The target is a nucleotidyltransferase from Flavobacteriales.

Target sequence: MELDIRYKQRFANYTKALEQLKKALYYFEENAKNEKNDFLEIIGISVIKSFEFSFELAWNLMKDYATYQGITNVAGSRDAIREAFAMGLINEKNQMIWREMIISRNQSSHTYNQSTATDILKKIKEDYLFAFQDFEEKMKPLSQ

Starting antibody Fv, with heavy (HC) and light (LC) chains each numbered sequentially: VH: QVQLVQSGAEVKKPGSSVKVSCKASGYNFLGYQIHWVRQAPGQGLEWMGWILLALGATQYNEKFKGRVTITADKSTSTAYMELSSLRSEDTAVYYCARGWSGFDYWGQGTTVTVSS VL: DIQMTQSPSSLSASVGDRVTITCKASQNIRRYLAWYQQKPGKAPKSLISSASTLQSGVPSRFSGSGSGTDFTLTISSLQPEDFATYFCQQSYSTPYTFGQGTKVEIK

Here is the predicted structure of the unmutated complex.
């Protein structure tokens, strides 16, 4: 009972985190069109932080669902993503992207590196948001 | 209209430095990387580095190893590329370009000639 | 460094011809591939970004395809203004690198 509720509660939070990530990215892109807007630095940081939060929720959702399925010894994000892939929750087209996100998440939090943050921002727009959305769609029918 | 306007041609002696400017208009200068790309006569294109002011970041092609410095002035929306310890093989047209996944707008180019 | 290899180095074609230029990356760059057109004495012009996204103002006769390591630029019906040199470029990881170029000449 409580285990069933845990991953469903995690999914609800994950969906909210994705909406915040989408909103932050939208504001970054729209404000990049405005010639005289000083908020871009703050918005850029917000996109990175929303990515970090969404990634943490995603792999913890994978872990909570794996626990619901009787899988134990999921220690961290690498284990959770591996199990989610084995369970068919991650499309094969996104496997490389999820592995890359592990690296990007570690770089964004462990070592200040502005050029790494810029690479992450580009890849959030081009790849990571879509990978999060594909995972959301896989989890949606399981979380009803 | 997005526009990148570069400074004029330069003739330099070996061992000196050159600083090329790139004034951006028509968009938020903070929100896109500005890249520097050079093209030697009759040759292909060579990426030198980029700057992004929104995150206060730069990155350089290691080939140039401390000879290239990319800066920008937010108040004038102008990026700069400085190449030091010039050699004859640095003779090229130097372009600034804006973009993330592809370089959608380019400056007109700045010819730098290095000769004794 | 990621090497970008174009084929052919040059080609001759007539107005109306279908032209295909290929670009091979030395490692997987997913869709981080752009195509540029350059005429003598001019800056490069962006044609395609993200392997297949046609840039604003670029005629629909230009198209891009591919992902991973193998990419193609196609001009479906060559026009007089299309005689130029074409470059591919990867933006997956630094240093960003260009192909050596393909010169398209009038036959």
């Amino acid at each position: 009972m409580e285990l069933d509720i845990r991953y469903k509660q995690r999914f609800a939070n994950y969906t909210k985190a994705l909406e915040q990530l989408k909103k932050a990215l939208y504001y970054f892109e729209e404000n990049a069109k405005n010639e005289k807007n000083d908020f871009l630095e703050i918005i850029g940081i917000s996109v990175i932080k929303s990515f970090e939060f969404s990634f943490e929720l995603a792999w913890n959702l994978m872990k909570d669902y794996a626990t619901y399925q009787g899988i134990t010894n999921v220690a961290g994000s690498r284990d959770a993503i591996r199990e989610a892939f084995a369970m068919g929750l991650i499309n094969e087209k996104n496997q490389m992207i999820w592995r890359e996100m592990i690296i990007s998440r570690n770089q964004s939090s462990h070592t200040y590196n502005q050029s790494t943050a810029t690479d992450i921002l580009k890849k959030i727009k081009e790849d990571y948001l879509f990978a999060f959305q594909d995972f959301e769609e896989k989890m949606k029918p399981l979380s009803q | 209209q997005v526009q990148l306007v570069q400074s004029g041609a330069e003739v330099k002696k070996p061992g000196s430095s050159v600083k090329v400017s790139c004034k951006a208009s028509g968009y938020n200068f903070l929100g896109y990387q500005i890249h520097w790309v050079r093209q030697a006569p009759g040759q292909g294109l060579e990426w030198m580095g980029w700057i992004l002011l929104a995150l206060g970041a730069t990155q350089y092609n290691e080939k140039f190893k401390g000879r290239v410095t990319i800066t920008a002035d937010k108040s004038t929306s102008t990026a700069y590329m400085e190449l030091s310890s010039l050699r004859s093989e640095d003779t090229a047209v130097y372009y600034c370009a804006r973009g993330w996944s592809g370089f959608d707008y380019w400056g007109q180019g700045t010819t730098v000639t290095v000769s004794s | 460094d990621i090497q970008m290899t174009q084929s052919p180095s040059s080609l001759s074609a007539s107005v109306g011809d279908r032209v295909t230029i290929t670009c091979k990356a030395s490692q997987n760059i997913r869709r981080y591939l752009a195509w540029y057109q350059q005429k003598p004495g001019k800056a490069p012009k962006s044609l395609i970004s993200s392997a297949s996204t046609l840039q604003s103002g670029v005629p629909s006769r230009f198209s891009g395809s591919g992902s991973g390591t193998d990419f193609t630029l196609t001009i479906s019906s060559l026009q007089p203004e299309d005689f130029a040199t074409y470059f591919c470029q990867q933006s997956y990881s630094t240093p960003y690198t260009f192909g050596q170029g393909t010169k398209v000449e009038i036959k």

All structures and binding outcomes here are computed predictions, untested by experiment.

## Mutant 1

In CDR-L3, the LC S91 backbone and LC Y96 both hydrogen-bond to target K122. Would LC S91L with Y96K strengthen the binder's grip?

No, the predicted grip is far weaker, and no reliable pose emerges. A lysine beside target K122 may repel it, though the bulkier leucine could also be responsible.

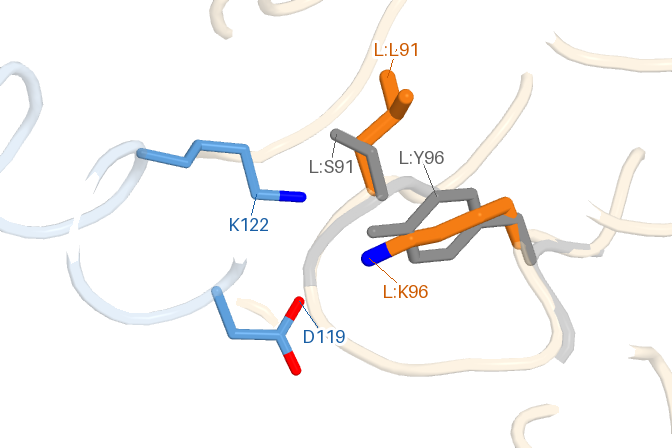
LC S91L and Y96K near target D119 and K122, with old side chains gray, new ones orange and target residues blue. Only one of the repeated predictions is pictured each time, with dashes for its possible hydrogen bonds; the text follows the consensus of the predictions, so the two can differ.

## Mutant 2

HC Y32 rests against target A32, and HC W100 against target F28, T118, L121 and K122. HC Y32W with W100E: keep or toss?

Toss; predicted binding worsens sharply, leaving the placement uncertain. Glutamate probably suits this largely nonpolar patch poorly, but its effect is not isolated.

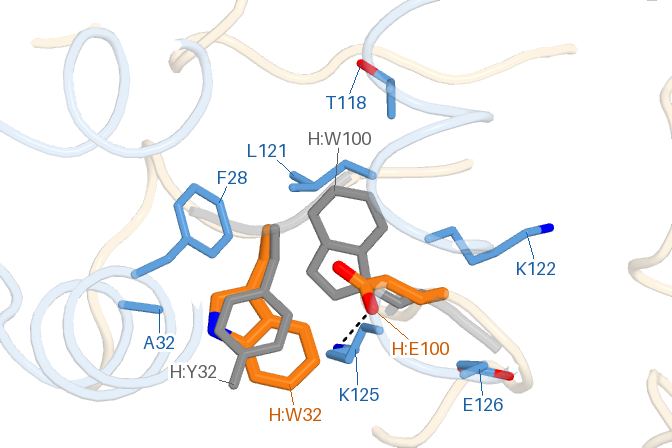
HC Y32W and W100E near target F28, A32, L121 and K122.

## Mutant 3

In CDR-H2, HC L55 touches target G44, T118 and L121, while HC A57 touches target Q114. Does binding rise after HC L55F and A57S?

Yes, predicted binding rises, and this becomes the current lead. HC F55 additionally reaches target E41, I48, Q114 and A117, and HC S57 hydrogen-bonds to target T118. Fuller packing against the helices, the new bond, or both may explain the gain.

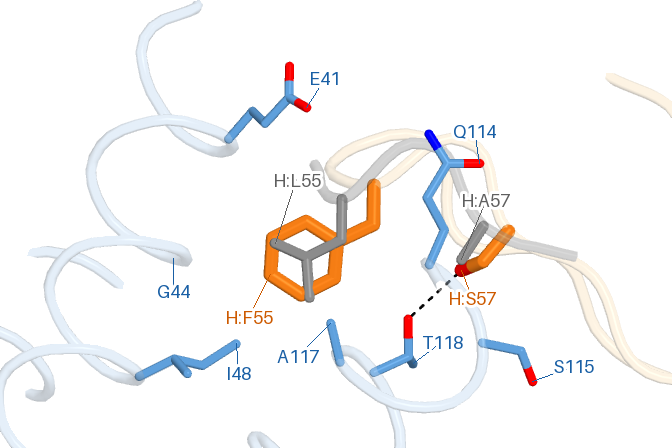
HC L55F and A57S near target G44, I48, Q114 and T118.

## Mutant 4

HC Q33, L52, F55 and W100 all contact target T118. Would you expect HC Q33A, L52F, F55L and W100L to loosen the hold?

Yes, the modelled hold loosens. HC F52 gains target F28 and L121, but the three smaller replacements each give up contacts, and HC S57 loses its hydrogen bond. Those losses seem to outweigh the gains.

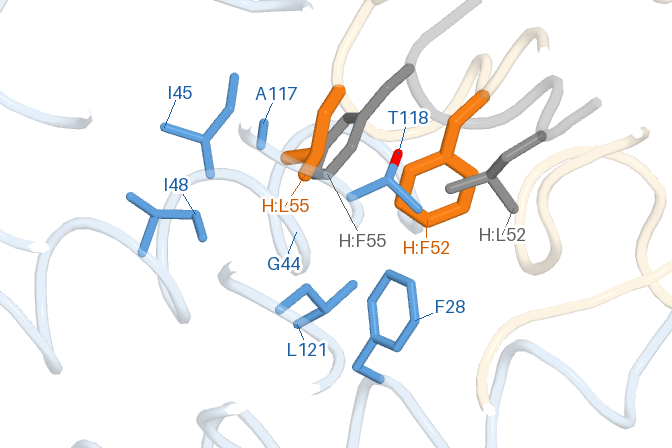
HC F55L and L52F near target F28, I48, T118 and L121.

## Mutant 5

The HC Y27 backbone hydrogen-bonds to target E35, and HC S57 to target T118. How would HC Y27H with S57N affect the bound state?

It is predicted to be greatly destabilised, with no dependable pose. Asparagine may not fit where the small serine does, though the histidine could contribute.

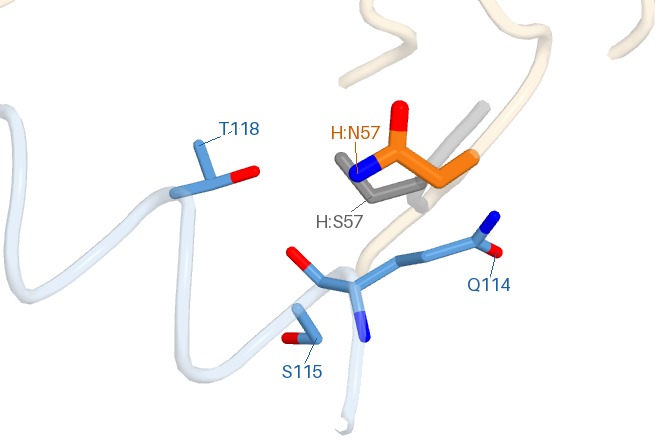
HC S57N near target Q114, S115 and T118.

## Mutant 6

HC W100, in CDR-H3, covers target F28, T118, L121 and K122. Would HC W100L alone strengthen the grip?

No, the computed grip weakens greatly, and the binder cannot be placed with confidence. With these neighbours, leucine probably leaves too much of the patch uncovered.

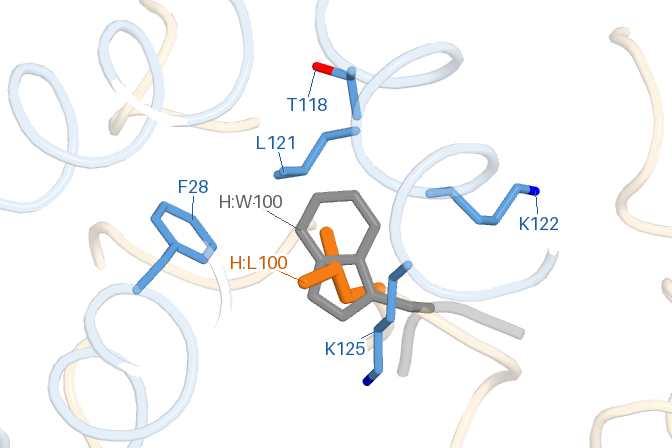
HC W100L near target F28, T118, L121 and K122.

## Mutant 7

HC N28 hydrogen-bonds to the target backbone at N31, A32, N34 and N37. HC L30 grazes target L40, HC Y32 meets target A32, and HC W50 meets target T118. HC N28Q, L30M, Y32I and W50H: keep or toss?

Toss; predicted binding is much worse, without a convincing pose. The longer glutamine might break the backbone bonding pattern, but any of the four could matter.

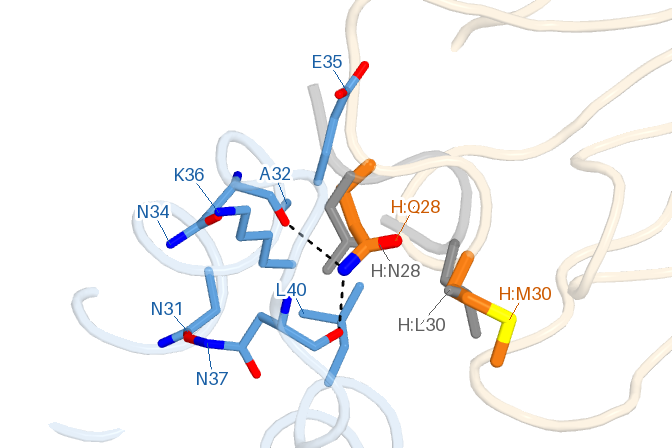
HC N28Q and L30M near target N31, A32, N34, N37 and L40.

## Mutant 8

HC A54 touches target L40, and HC S101 hydrogen-bonds to target E126. Does binding rise after HC A54V and S101T?

No, predicted binding stays about flat, so the current lead stands. Valine adds target F28 and E41, and threonine preserves the hydrogen bond. Losses elsewhere, including a salt bridge from HC K74 to target D38, may offset the added packing.

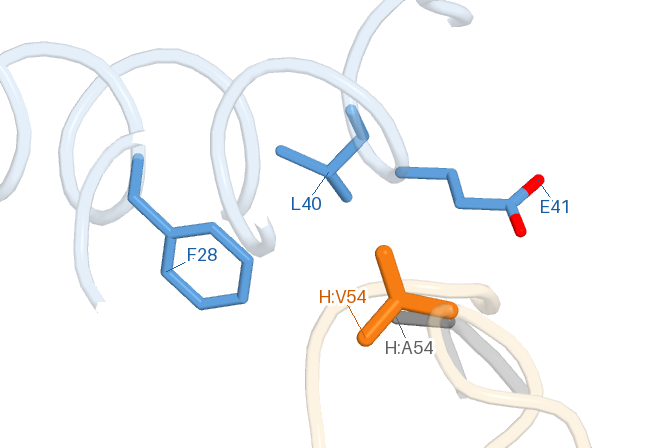
HC A54V near target F28, L40 and E41.

## Mutant 9

HC F55 lies against a patch including target G44, I48 and L121, while the LC S91 backbone bonds to target K122. Would you expect HC F55L with LC S91D to loosen the hold?

Yes, the predicted hold loosens drastically, and no trustworthy pose remains. The starting design docks with leucine there, so the aspartate may be adding a cost, perhaps by burying a charge.

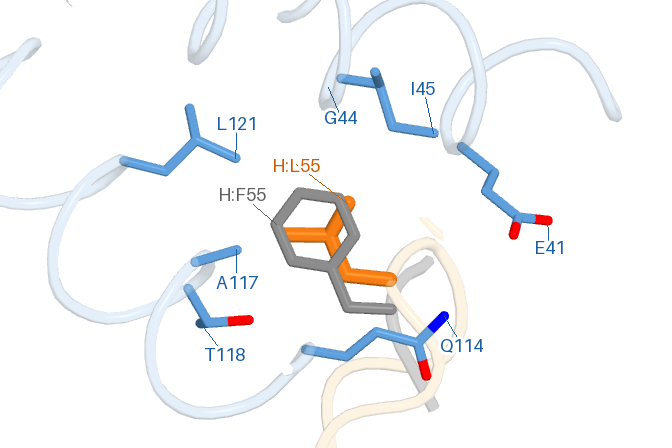
HC F55L near target G44, A117, T118 and L121.

## Mutant 10

HC W50 and L52 touch target T118, HC A54 touches target L40, and HC W100 covers the patch around target F28 and L121. What do HC W50H, L52F, A54V and W100L do to the bound state?

They stabilise it in the prediction, and all four pass into the current lead. HC H50 and F52 stay on target T118, whose backbone gains a bond from HC Q33. HC L100 retains only target K122, but HC V54 reaches target F28. Since HC W100L alone fares badly, its new neighbours probably compensate for the missing ring.

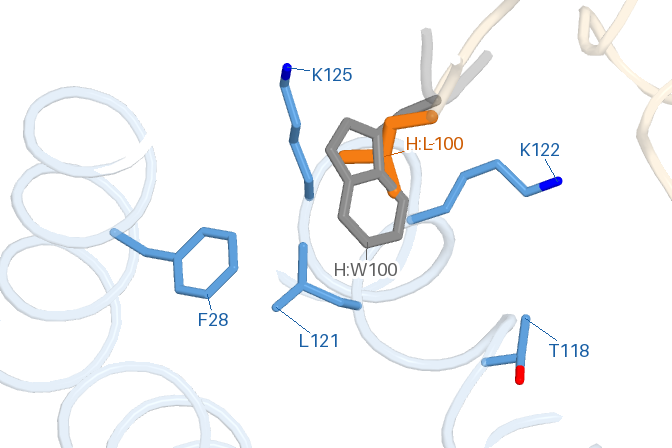
HC W100L beside target F28, L121, K122 and K125.

## Mutant 11

HC H50 contacts target T118. LC R30 forms salt bridges with target E100 and D127, close to the like-charged target K123. Would HC H50M with LC R30Q strengthen the grip?

No, the modelled grip weakens. Methionine still touches target T118, but glutamine meets target M96 and forms neither salt bridge. Losing those bridges probably costs more than easing the repulsion saves.

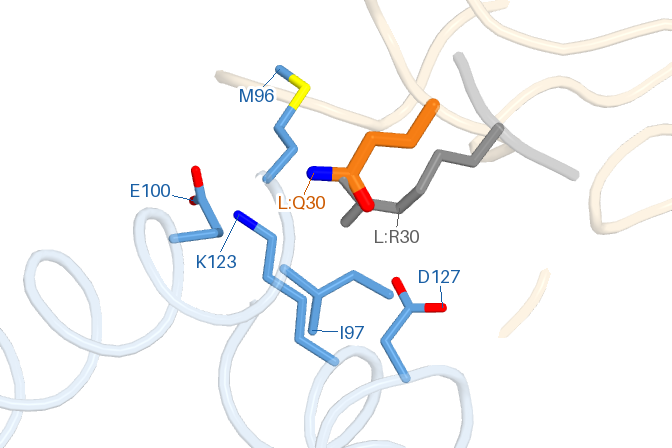
LC R30Q near target M96, E100, K123 and D127.

## Mutant 12

HC T58 only brushes target Q114, S115 and T118, while HC S101 bonds to target E126. HC T58Y with S101T: keep or toss?

Keep; predicted binding improves, and both join the current lead. Tyrosine leans on target Q114, and threonine trades the hydrogen bond for packing against target E126. The tyrosine's reach may help, but neither mutation is tested alone.

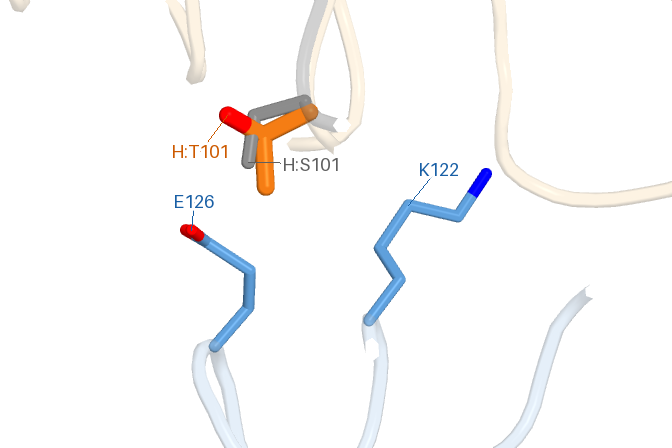
HC S101T near target K122 and E126.

## Mutant 13

HC G31 skims target F28, A32 and L40, and HC Y32 rests on target A32. Does binding rise after HC G31W and Y32L?

No, predicted binding falls steeply, with the pose unresolved. There may be no room for tryptophan in place of glycine, and removing the tyrosine could also hurt.

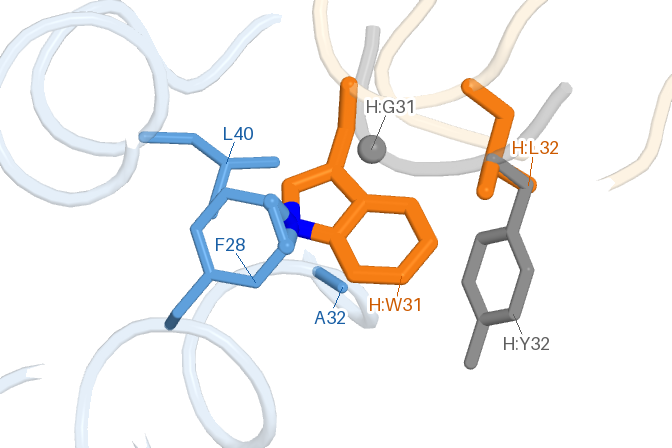
HC G31W and Y32L near target F28, A32 and L40.

## Mutant 14

HC Y32 touches target A32, and HC T101 touches target E126. Would you expect HC Y32A with T101S to loosen the hold?

Yes, the computed hold loosens. Alanine makes no lasting contact, and serine regains its bond to target E126 as LC S50 loses its own. Reduced packing at either mutated position could be the cause.

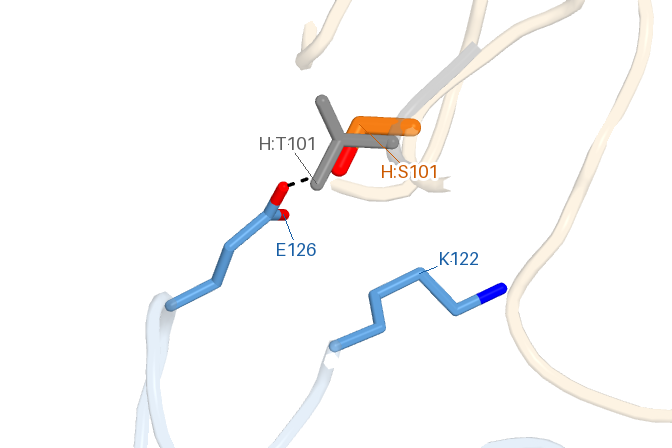
HC T101S near target K122 and E126.

## Mutant 15

HC L30 and Y32 touch target E41 and A32, respectively. LC R30 pairs with target E100 and D127, and LC Y96 bonds to target D119 and K122. How would you characterise the bound state after HC L30I and Y32N with LC R30N and Y96K?

It is strongly destabilised in the prediction, and no credible pose appears. Disturbing contacts on both chains at once is a plausible cause.

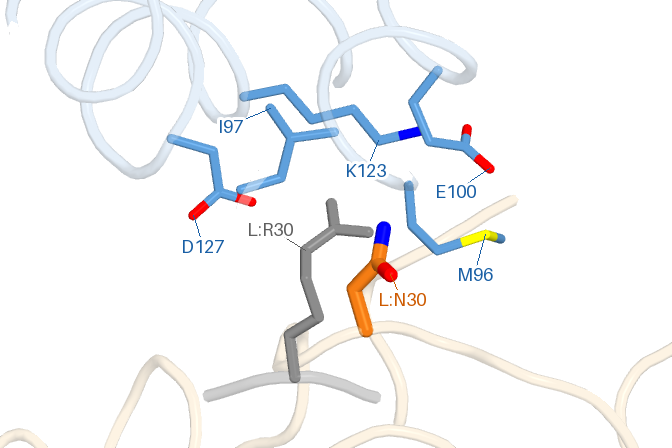
LC R30N near target I97, E100, K123 and D127.

## Mutant 16

HC Q33, in CDR-H1, hydrogen-bonds to the backbone of target T118. Would HC Q33P strengthen the grip?

Yes, it strengthens predicted binding and enters the current lead. Proline nestles against target T118, and HC L100 regains contact with target K122. The compact ring may fit better or stiffen the loop enough to repay the lost bond.

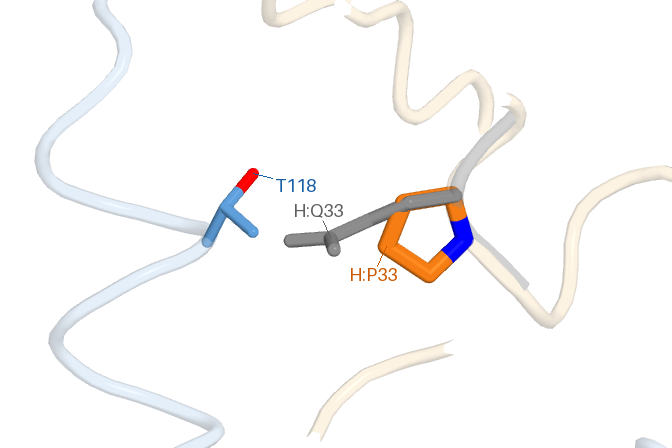
HC Q33P near target T118.

## Mutant 17

HC G26 hydrogen-bonds through its backbone to target E35. HC G26R: keep or toss?

Either; predicted binding is essentially unaffected, and the current lead retains glycine. Arginine makes the same backbone bond and adds no salt bridge, suggesting that its side chain contributes little.

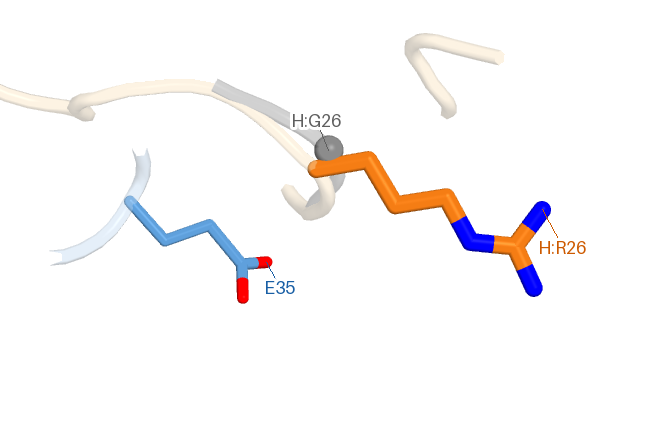
HC G26R near target E35.

## What the target wants

The best design is mutant 16, predicted to bind far better than the start, with a confidently modelled interface. It carries HC Q33P, W50H, L52F, A54V, L55F, A57S, T58Y, W100L and S101T.

Final sequence: VH: QVQLVQSGAEVKKPGSSVKVSCKASGYNFLGYPIHWVRQAPGQGLEWMGHIFLVFGSYQYNEKFKGRVTITADKSTSTAYMELSSLRSEDTAVYYCARGLTGFDYWGQGTTVTVSS VL: DIQMTQSPSSLSASVGDRVTITCKASQNIRRYLAWYQQKPGKAPKSLISSASTLQSGVPSRFSGSGSGTDFTLTISSLQPEDFATYFCQQSYSTPYTFGQGTKVEIK

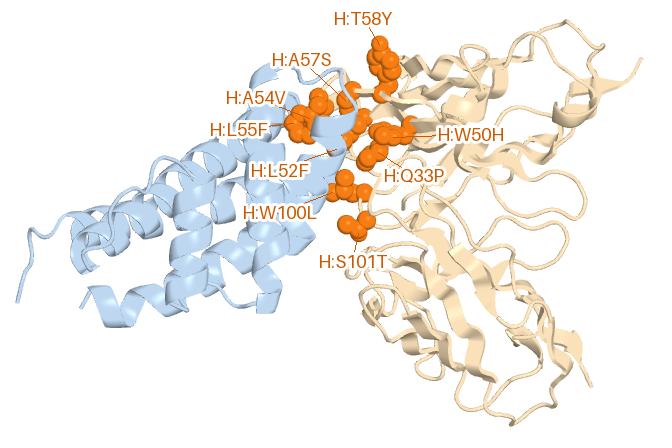
The final complex, with the target pale blue, the binder pale orange and side chains changed from the start as orange spheres.

The predictions favor nonpolar packing against the target's helices: aromatic HC F55 on target G44, I48, A117 and L121, HC F52 on target T118 and L121, and compact HC V54 on target F28 and L40. Around target T118, they favor proline at HC 33 and hydrogen-bonding partners at HC 50 and 57. HC 100 suits a hydrophobic residue, with leucine favored only alongside a reshaped CDR-H2.

They also favor preserving the polar contacts: HC N28 against the target backbone, positive LC R30 with target E100 and D127, LC Y32 with target D127, and LC Y96 with target D119 and K122.

They disfavor shrinking HC F55, shrinking HC W100 alone, removing the LC R30 charge, and replacing HC Y32, LC S91 or LC Y96. Apart from HC W100L, these cautions come from combined mutations, so each position's share remains uncertain.